The target is a lead, cadmium, zinc and mercury transporting ATPase, a pump that moves metal ions across membranes; the sequence here may represent just one domain.

Target sequence: MNITQETIRIEGMSCGHCVMTVKKAIESLEGVKEANVSLEDKKAVVEYDEKKVKLEDIRAAVKEAGYEPV

The starting design is a 94-residue minibinder: SRMVERYVRRFTRRVLRRLVRRALRLAEEEGISVDEIALEIHEDIVRRLRRRLGRRVNARIMRIINALIHEFVMRVRAILRRRARRGGHHANNQ

A model of the two together, with the target as the first chain:
Amino acid sequence: MNITQETIRIEGMSCGHCVMTVKKAIESLEGVKEANVSLEDKKAVVEYDEKKVKLEDIRAAVKEAGYEPV
Amino acid sequence: SRMVERYVRRFTRRVLRRLVRRALRLAEEEGISVDEIALEIHEDIVRRLRRRLGRRVNARIMRIINALIHEFVMRVRAILRRRARRGGHHANNQ
Repeated sequence: MNITQETIRIEGMSCGHCVMTVKKAIESLEGVKEANVSLEDKKAVVEYDEKKVKLEDIRAAVKEAGYEPV
Repeated sequence: SRMVERYVRRFTRRVLRRLVRRALRLAEEEGISVDEIALEIHEDIVRRLRRRLGRRVNARIMRIINALIHEFVMRVRAILRRRARRGGHHANNQ
């Protein structure tokens, strides 16, 4: 099991609700351990098992939730 | 399509209009944050729209829903701030 940490910059977050939505969308993916989403920094720091999920899947989940991964 | 977007806006606004008073009660009486209230409402709206529209609820539709929920949050917060100025110290400390 290899947990890695990556940062995704995200546009379109404007309130605490947005942060919660993004966090929930990312953490719903199998293999994601935790997502720390910052409204102020416009980014998510994600810990995940790289055997189960790829960064591109996490970016897709953000996009499907209605926010733009940069 | 423009028709799907129009339907989504109309549906979402109708639901949100009906929930303003409940959101105010939950925030004032139960101490639940407006963001948490909005998250539950957002999930319900998305679920109901996906049931009706299926795969047409794409990223663009989600952006529309997100924007309307943001407007709702701002409206509810504005009302709560006005009430706190009039109502005093035992309102939720937000």

The site on the target comprises helical residues G16, H17, C18, M20, T21, K24, K63, E64 and A65, and loop residues S14, C15, G66 and Y67. All structures and outcomes here come from computational prediction, not from experiment.

Each step alters the baseline, the best design so far. Below, target residues are marked as such, and all others belong to the binder.

## Step 1

Q: What does E36F/M62Y/N66F do in helices 2 and 3?

A: It is expected to hurt greatly, and no reliable complex emerges. In the baseline, E36 grazes target M20, M62 rests on target A65, and N66 hydrogen-bonds to the target's Y67 and A65 backbone. Phenylalanine cannot supply those bonds, one possible cause.

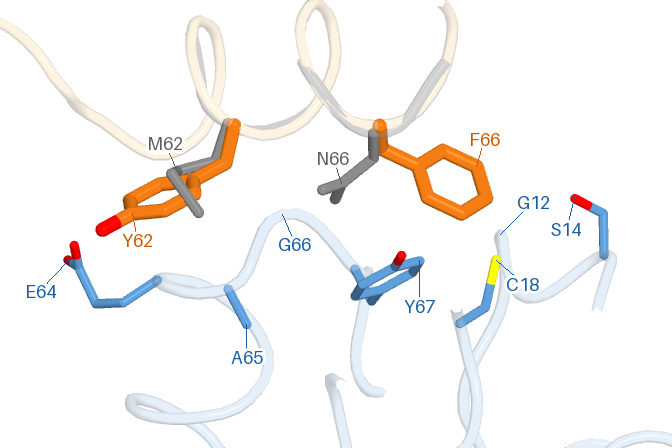
N66F and M62Y, overlaid on the earlier design's pose near target A65 and Y67, with old side chains gray, new ones orange and target residues blue. In every panel, a dashed line is a polar contact in that particular model; some don't hold up in repeat predictions, and the text doesn't count them.

## Step 2

Q: How does E36D/L39I/E43K, all in helix 2, fare?

A: It is a far poorer predicted binder, with no dependable placement. Beforehand, L39 lies against target H17 and M20, and E43 forms a salt bridge with target K24. Lysine at 43 plausibly turns that attraction into repulsion.

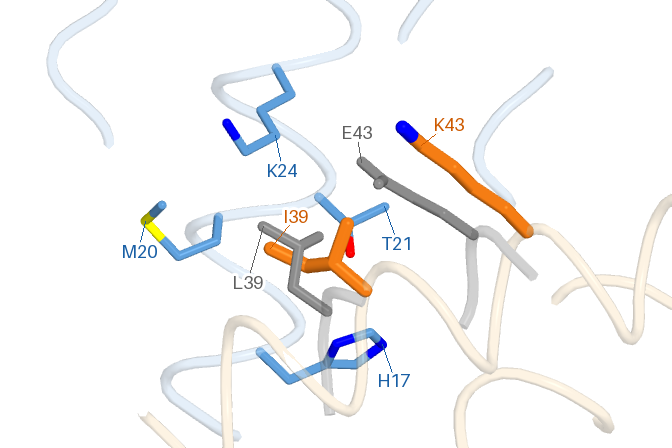
L39I and E43K beside target H17, M20 and K24.

## Step 3

Q: What follows from M62N/N66Q/H70Y in helix 3?

A: The modelled interface deteriorates sharply, leaving the new contacts uncertain. The original residues touch the target's A65, Y67 and S14. Longer side chains at 66 and 70 may misalign their hydrogen bonds, while N62 offers less nonpolar surface.

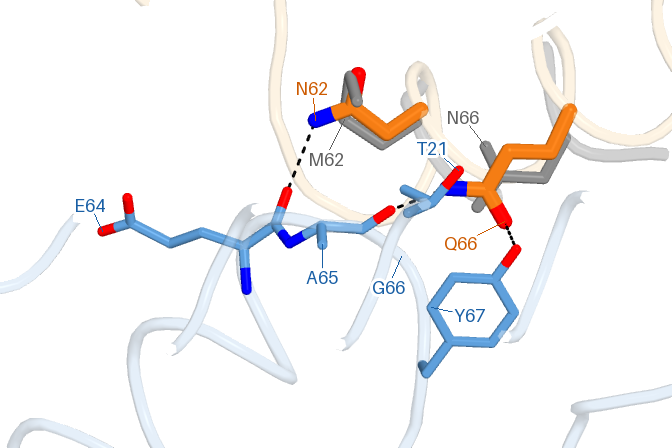
N66Q and M62N near target A65, G66 and Y67.

## Step 4

Q: What does L19E/V20H/L39F do in helices 1 and 2?

A: The modelled interface improves greatly, and this becomes the baseline. Positions 19 and 20 make no lasting target contact. F39 keeps leucine's contacts with target H17 and M20 and adds target T21, which H42 now also touches, although D35 loses some packing. The broader ring probably covers this target helix better.

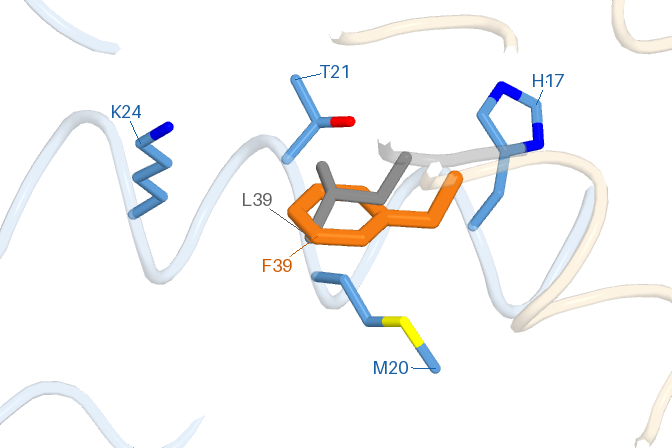
L39F with target H17, M20, T21 and K24.

## Step 5

Q: How does R21Q in helix 1 compare?

A: Predicted binding is about the same, so the baseline stands. Neither side chain engages the target, and H70 loses a contact with target C15 at no evident cost.

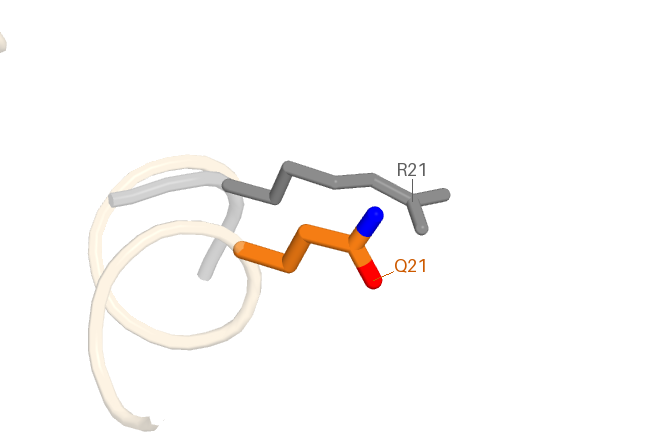
R21Q, with no target residue near enough to draw.

## Step 6

Q: What is the effect of D35Q/R63N/H70T?

A: It is expected to hurt badly, and the binder cannot be placed reliably. In the baseline, D35 hydrogen-bonds to the backbone of target G16, R63 rests on target G66, and H70 meets target S14 and C15. Glutamine may be too long for that backbone bond, but the changes are not separated.

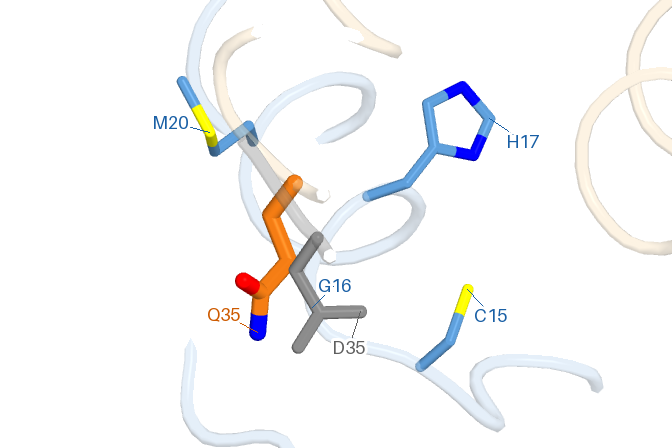
D35Q near target G16 and H17.

## Step 7

Q: What happens with I69T in helix 3?

A: This is a better predicted binder and is carried forward. Both residues lie against target H17, while H42 loses its contact with target T21. A smaller, more polar neighbor may suit the histidine, though the contacts do not show why.

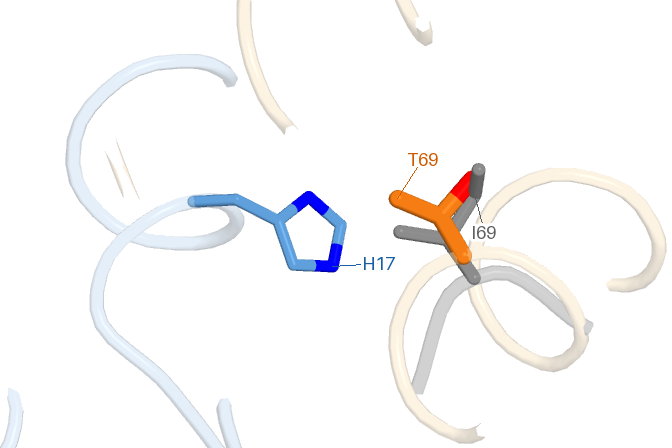
I69T beside target H17.

## Step 8

Q: How does A59D in helix 3 fare?

A: It is expected to hurt. Alanine only brushes the target's K63, E64 and G66, whereas aspartate gains a salt bridge with target K63. Repulsion from target E64, or the cost of shedding water, may outweigh that pairing.

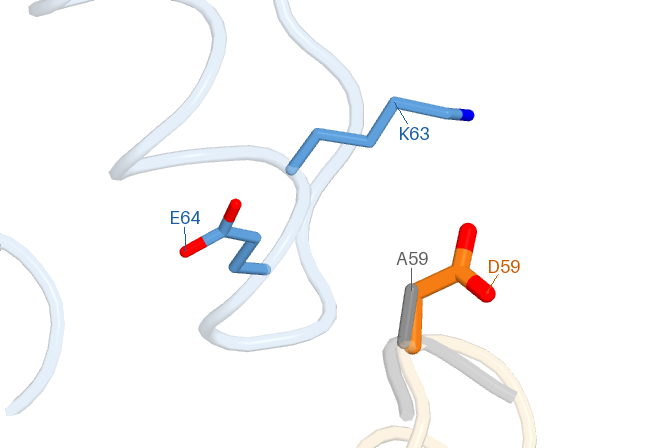
A59D with target K63 and E64.

## Step 9

Q: What about N58D, in the adjoining loop?

A: The modelled interface is essentially unchanged, and the change is not kept. Neither residue holds a target contact, which may explain why the added charge matters little.

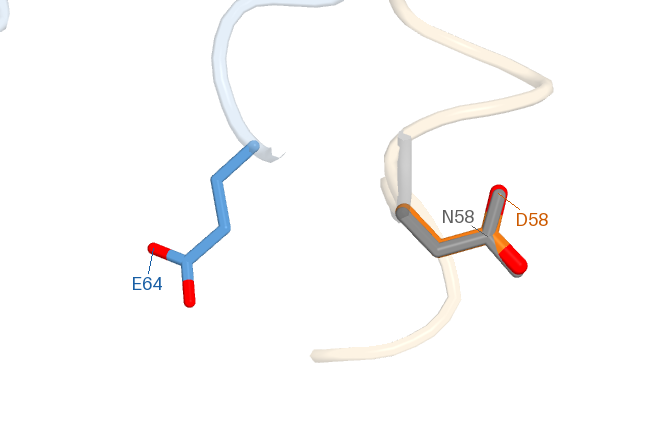
N58D near target E64.

## Step 10

Q: What does E5R/H70T do in helices 1 and 3?

A: It is expected to help and becomes the baseline. Position 5 stays off the interface. T70 gives up histidine's hydrogen bond to target S14, keeps touching target C15, and bonds to target H17 through both side chain and backbone. D35 gains a bond to the backbone of target H17, and V73 meets target C15. The compact threonine may allow a closer fit, although its effect is not isolated from E5R.

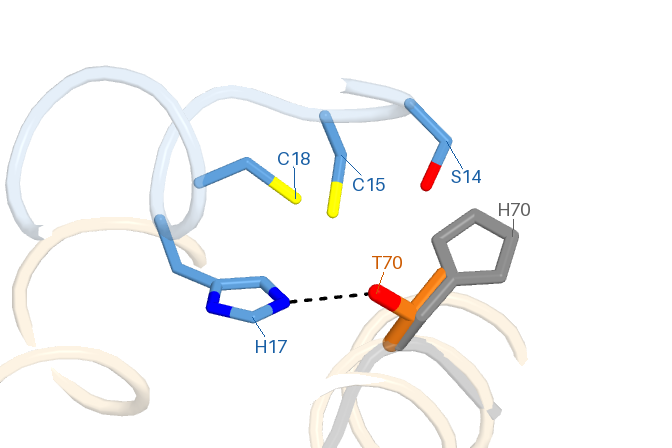
H70T among target S14, C15, H17 and C18.

## Step 11

Q: How does E43F/M62A compare?

A: It is a much poorer predicted binder. F43 loses glutamate's packing and salt bridge with target K24, while A62 still touches target A65. The lost charge pair is the likelier cause, though shrinking M62 may contribute.

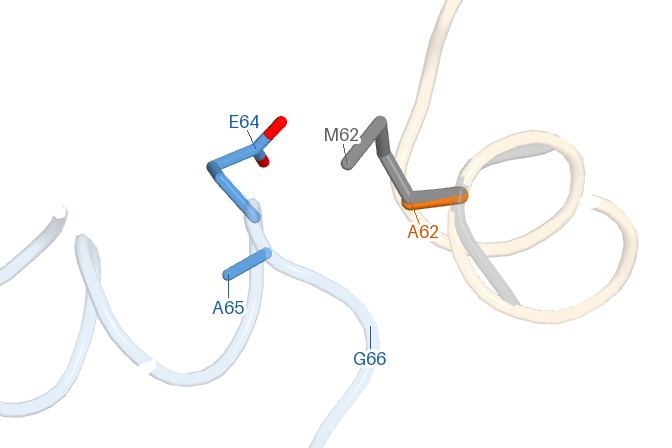
M62A near target E64, A65 and G66.

## Step 12

Q: What comes of E43Q/V73L?

A: The modelled interface deteriorates. Q43 replaces the salt bridge to target K24 with a hydrogen bond. L73 still touches target C15, but D35 loses its bonds to the backbone of target G16 and H17. Either lost charge or added bulk could be responsible.

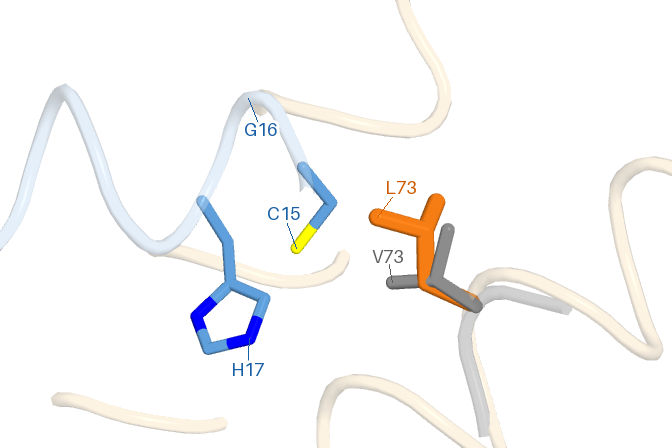
V73L beside target C15, G16 and H17.

## Step 13

Q: What is the effect of D35N/E43Q/A59S?

A: The result is a poorer predicted binder. N35 preserves the backbone bonds to target G16 and H17, and S59 remains as peripheral as alanine. Q43 hardly reaches target K24, again suggesting that the salt bridge matters.

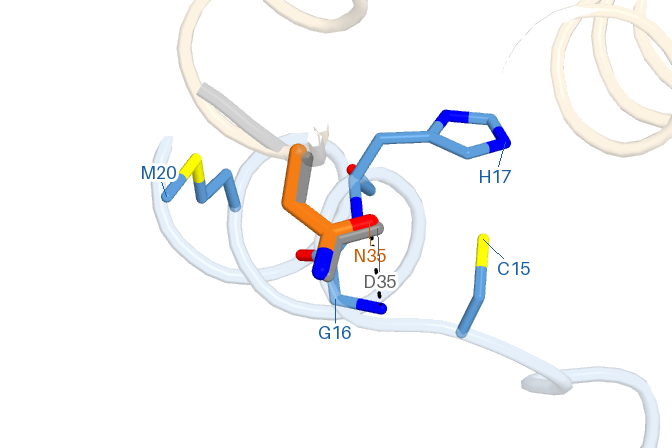
D35N near target G16 and H17.

## Step 14

Q: How does F39N/T69V fare?

A: It is expected to hurt severely. F39 now spans the target's M20, T21 and K24, of which asparagine retains only M20. E43 also stops packing against target K24, while V69 keeps threonine's contact with target H17. Losing the ring's nonpolar surface probably dominates.

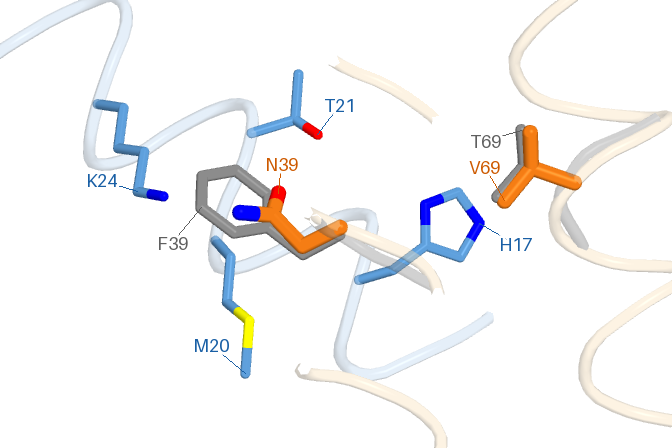
F39N and T69V with target H17, M20, T21 and K24.

## Step 15

Q: What does T69M/T70H/R77E do in helix 3?

A: The modelled interface deteriorates greatly. M69 stays on target H17, and E77 loses arginine's faint contact with target C15. H70 regains its bond to target S14 but lacks threonine's bonds to target H17. Elsewhere, A38 and H42 gain contacts while D35 and V73 lose some, suggesting that the added bulk shifts the binder.

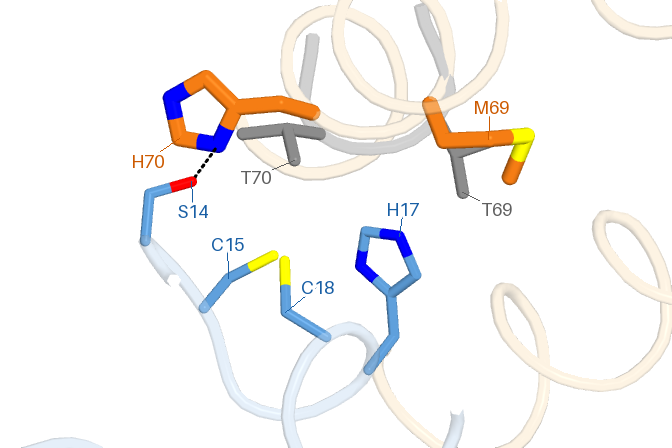
T70H and T69M near target S14, C15 and H17.

## Step 16

Q: What follows from A38M/E43Q/T69N?

A: This is a far poorer predicted binder. M38 now lies against target H17, but N69 scarcely reaches that histidine and T70's backbone bond to it disappears. Q43 touches target K24 without a salt bridge. Crowding and lost charge may both contribute.

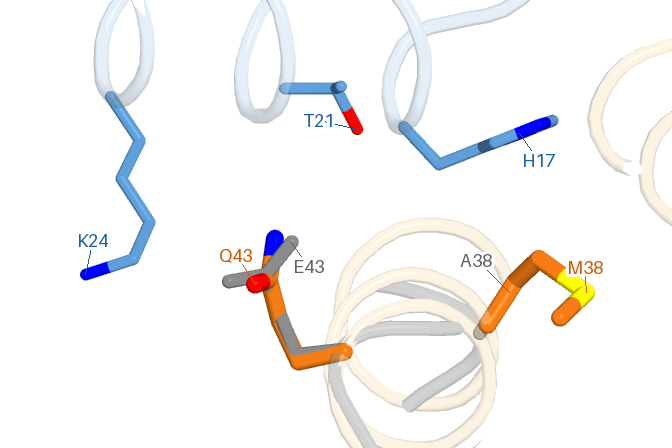
E43Q and A38M with target H17, T21 and K24.

## Step 17

Q: How does F39L/A59E/R63L compare?

A: It is expected to hurt greatly, and no trustworthy arrangement is found. The changes remove the ring covering target M20, T21 and K24, add an acid near target E64, and replace the arginine resting on target G66. Their shares cannot be separated here.

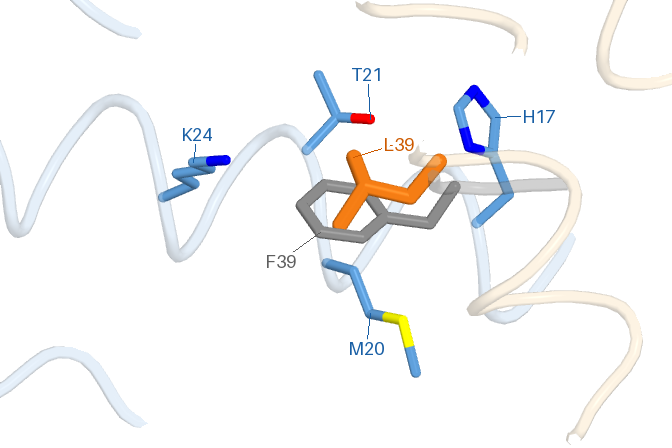
F39L near target M20, T21 and K24.

## Step 18

Q: What happens with A38E in helix 2?

A: The modelled interface deteriorates drastically, with no reliable fit. Alanine just grazes target H17, so there may be too little room for a long, charged side chain.

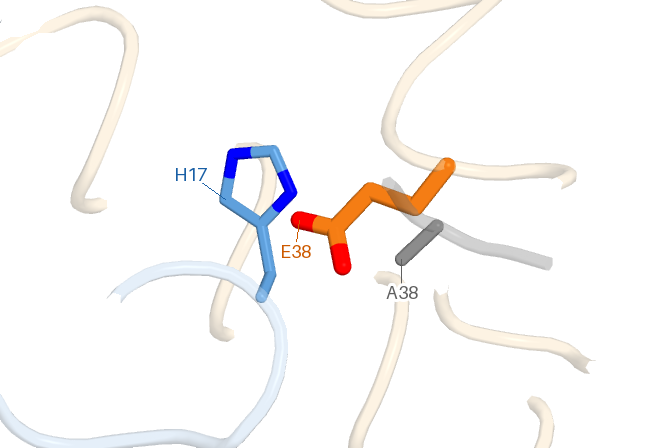
A38E beside target H17.

## Step 19

Q: What does F39L do alone?

A: It gives a much poorer predicted binder. Leucine still touches target M20 and T21, and E36 gains contact with target M20, but neither position 39 nor E43 packs against target K24 any longer. This isolates the ring's value and supports L39F as the main contributor in step 4.

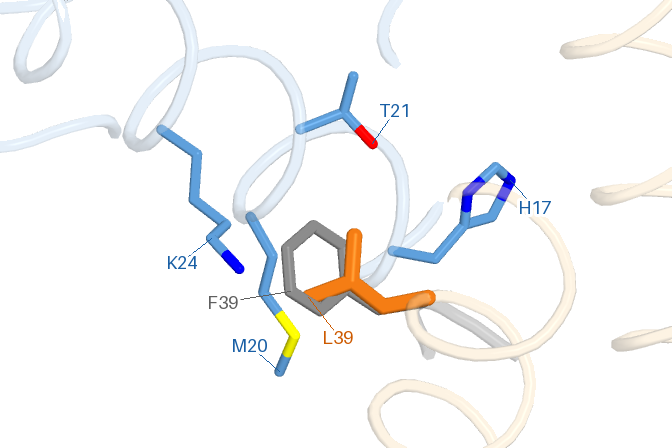
F39L with target H17, M20, T21 and K24.

## What the target wants

The best design comes from step 10. It carries E5R/L19E/V20H/L39F/I69T/H70T and is a far better predicted binder than the start.

Final sequence: SRMVRRYVRRFTRRVLRREHRRALRLAEEEGISVDEIAFEIHEDIVRRLRRRLGRRVNARIMRIINALTTEFVMRVRAILRRRARRGGHHANNQ

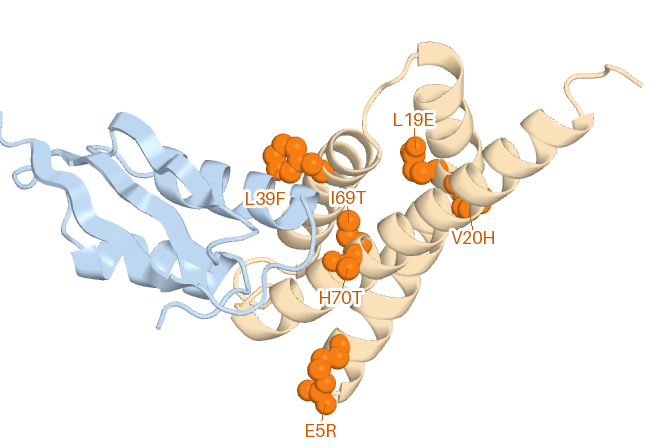
The final complex, with the target pale blue, the binder pale orange and side chains that differ from the start as orange spheres.

On helix 2, the predictions favor an aromatic ring at 39 across target M20, T21 and K24, and a negative charge at 43 to pair with that lysine. A short hydrogen-bond acceptor at 35 meets the backbone of target G16 and H17.

On helix 3, they favor small, polar threonines at 69 and 70 around target H17, with V73 against target C15. M62, R63 and N66 cover the target's A65, G66 and Y67, with N66 supplying hydrogen bonds, although none of these three is changed alone.

The predictions argue against shrinking F39 or introducing an acid at 38 or 59. Combined changes also suggest avoiding loss of the charge at 43 and extra bulk around target H17.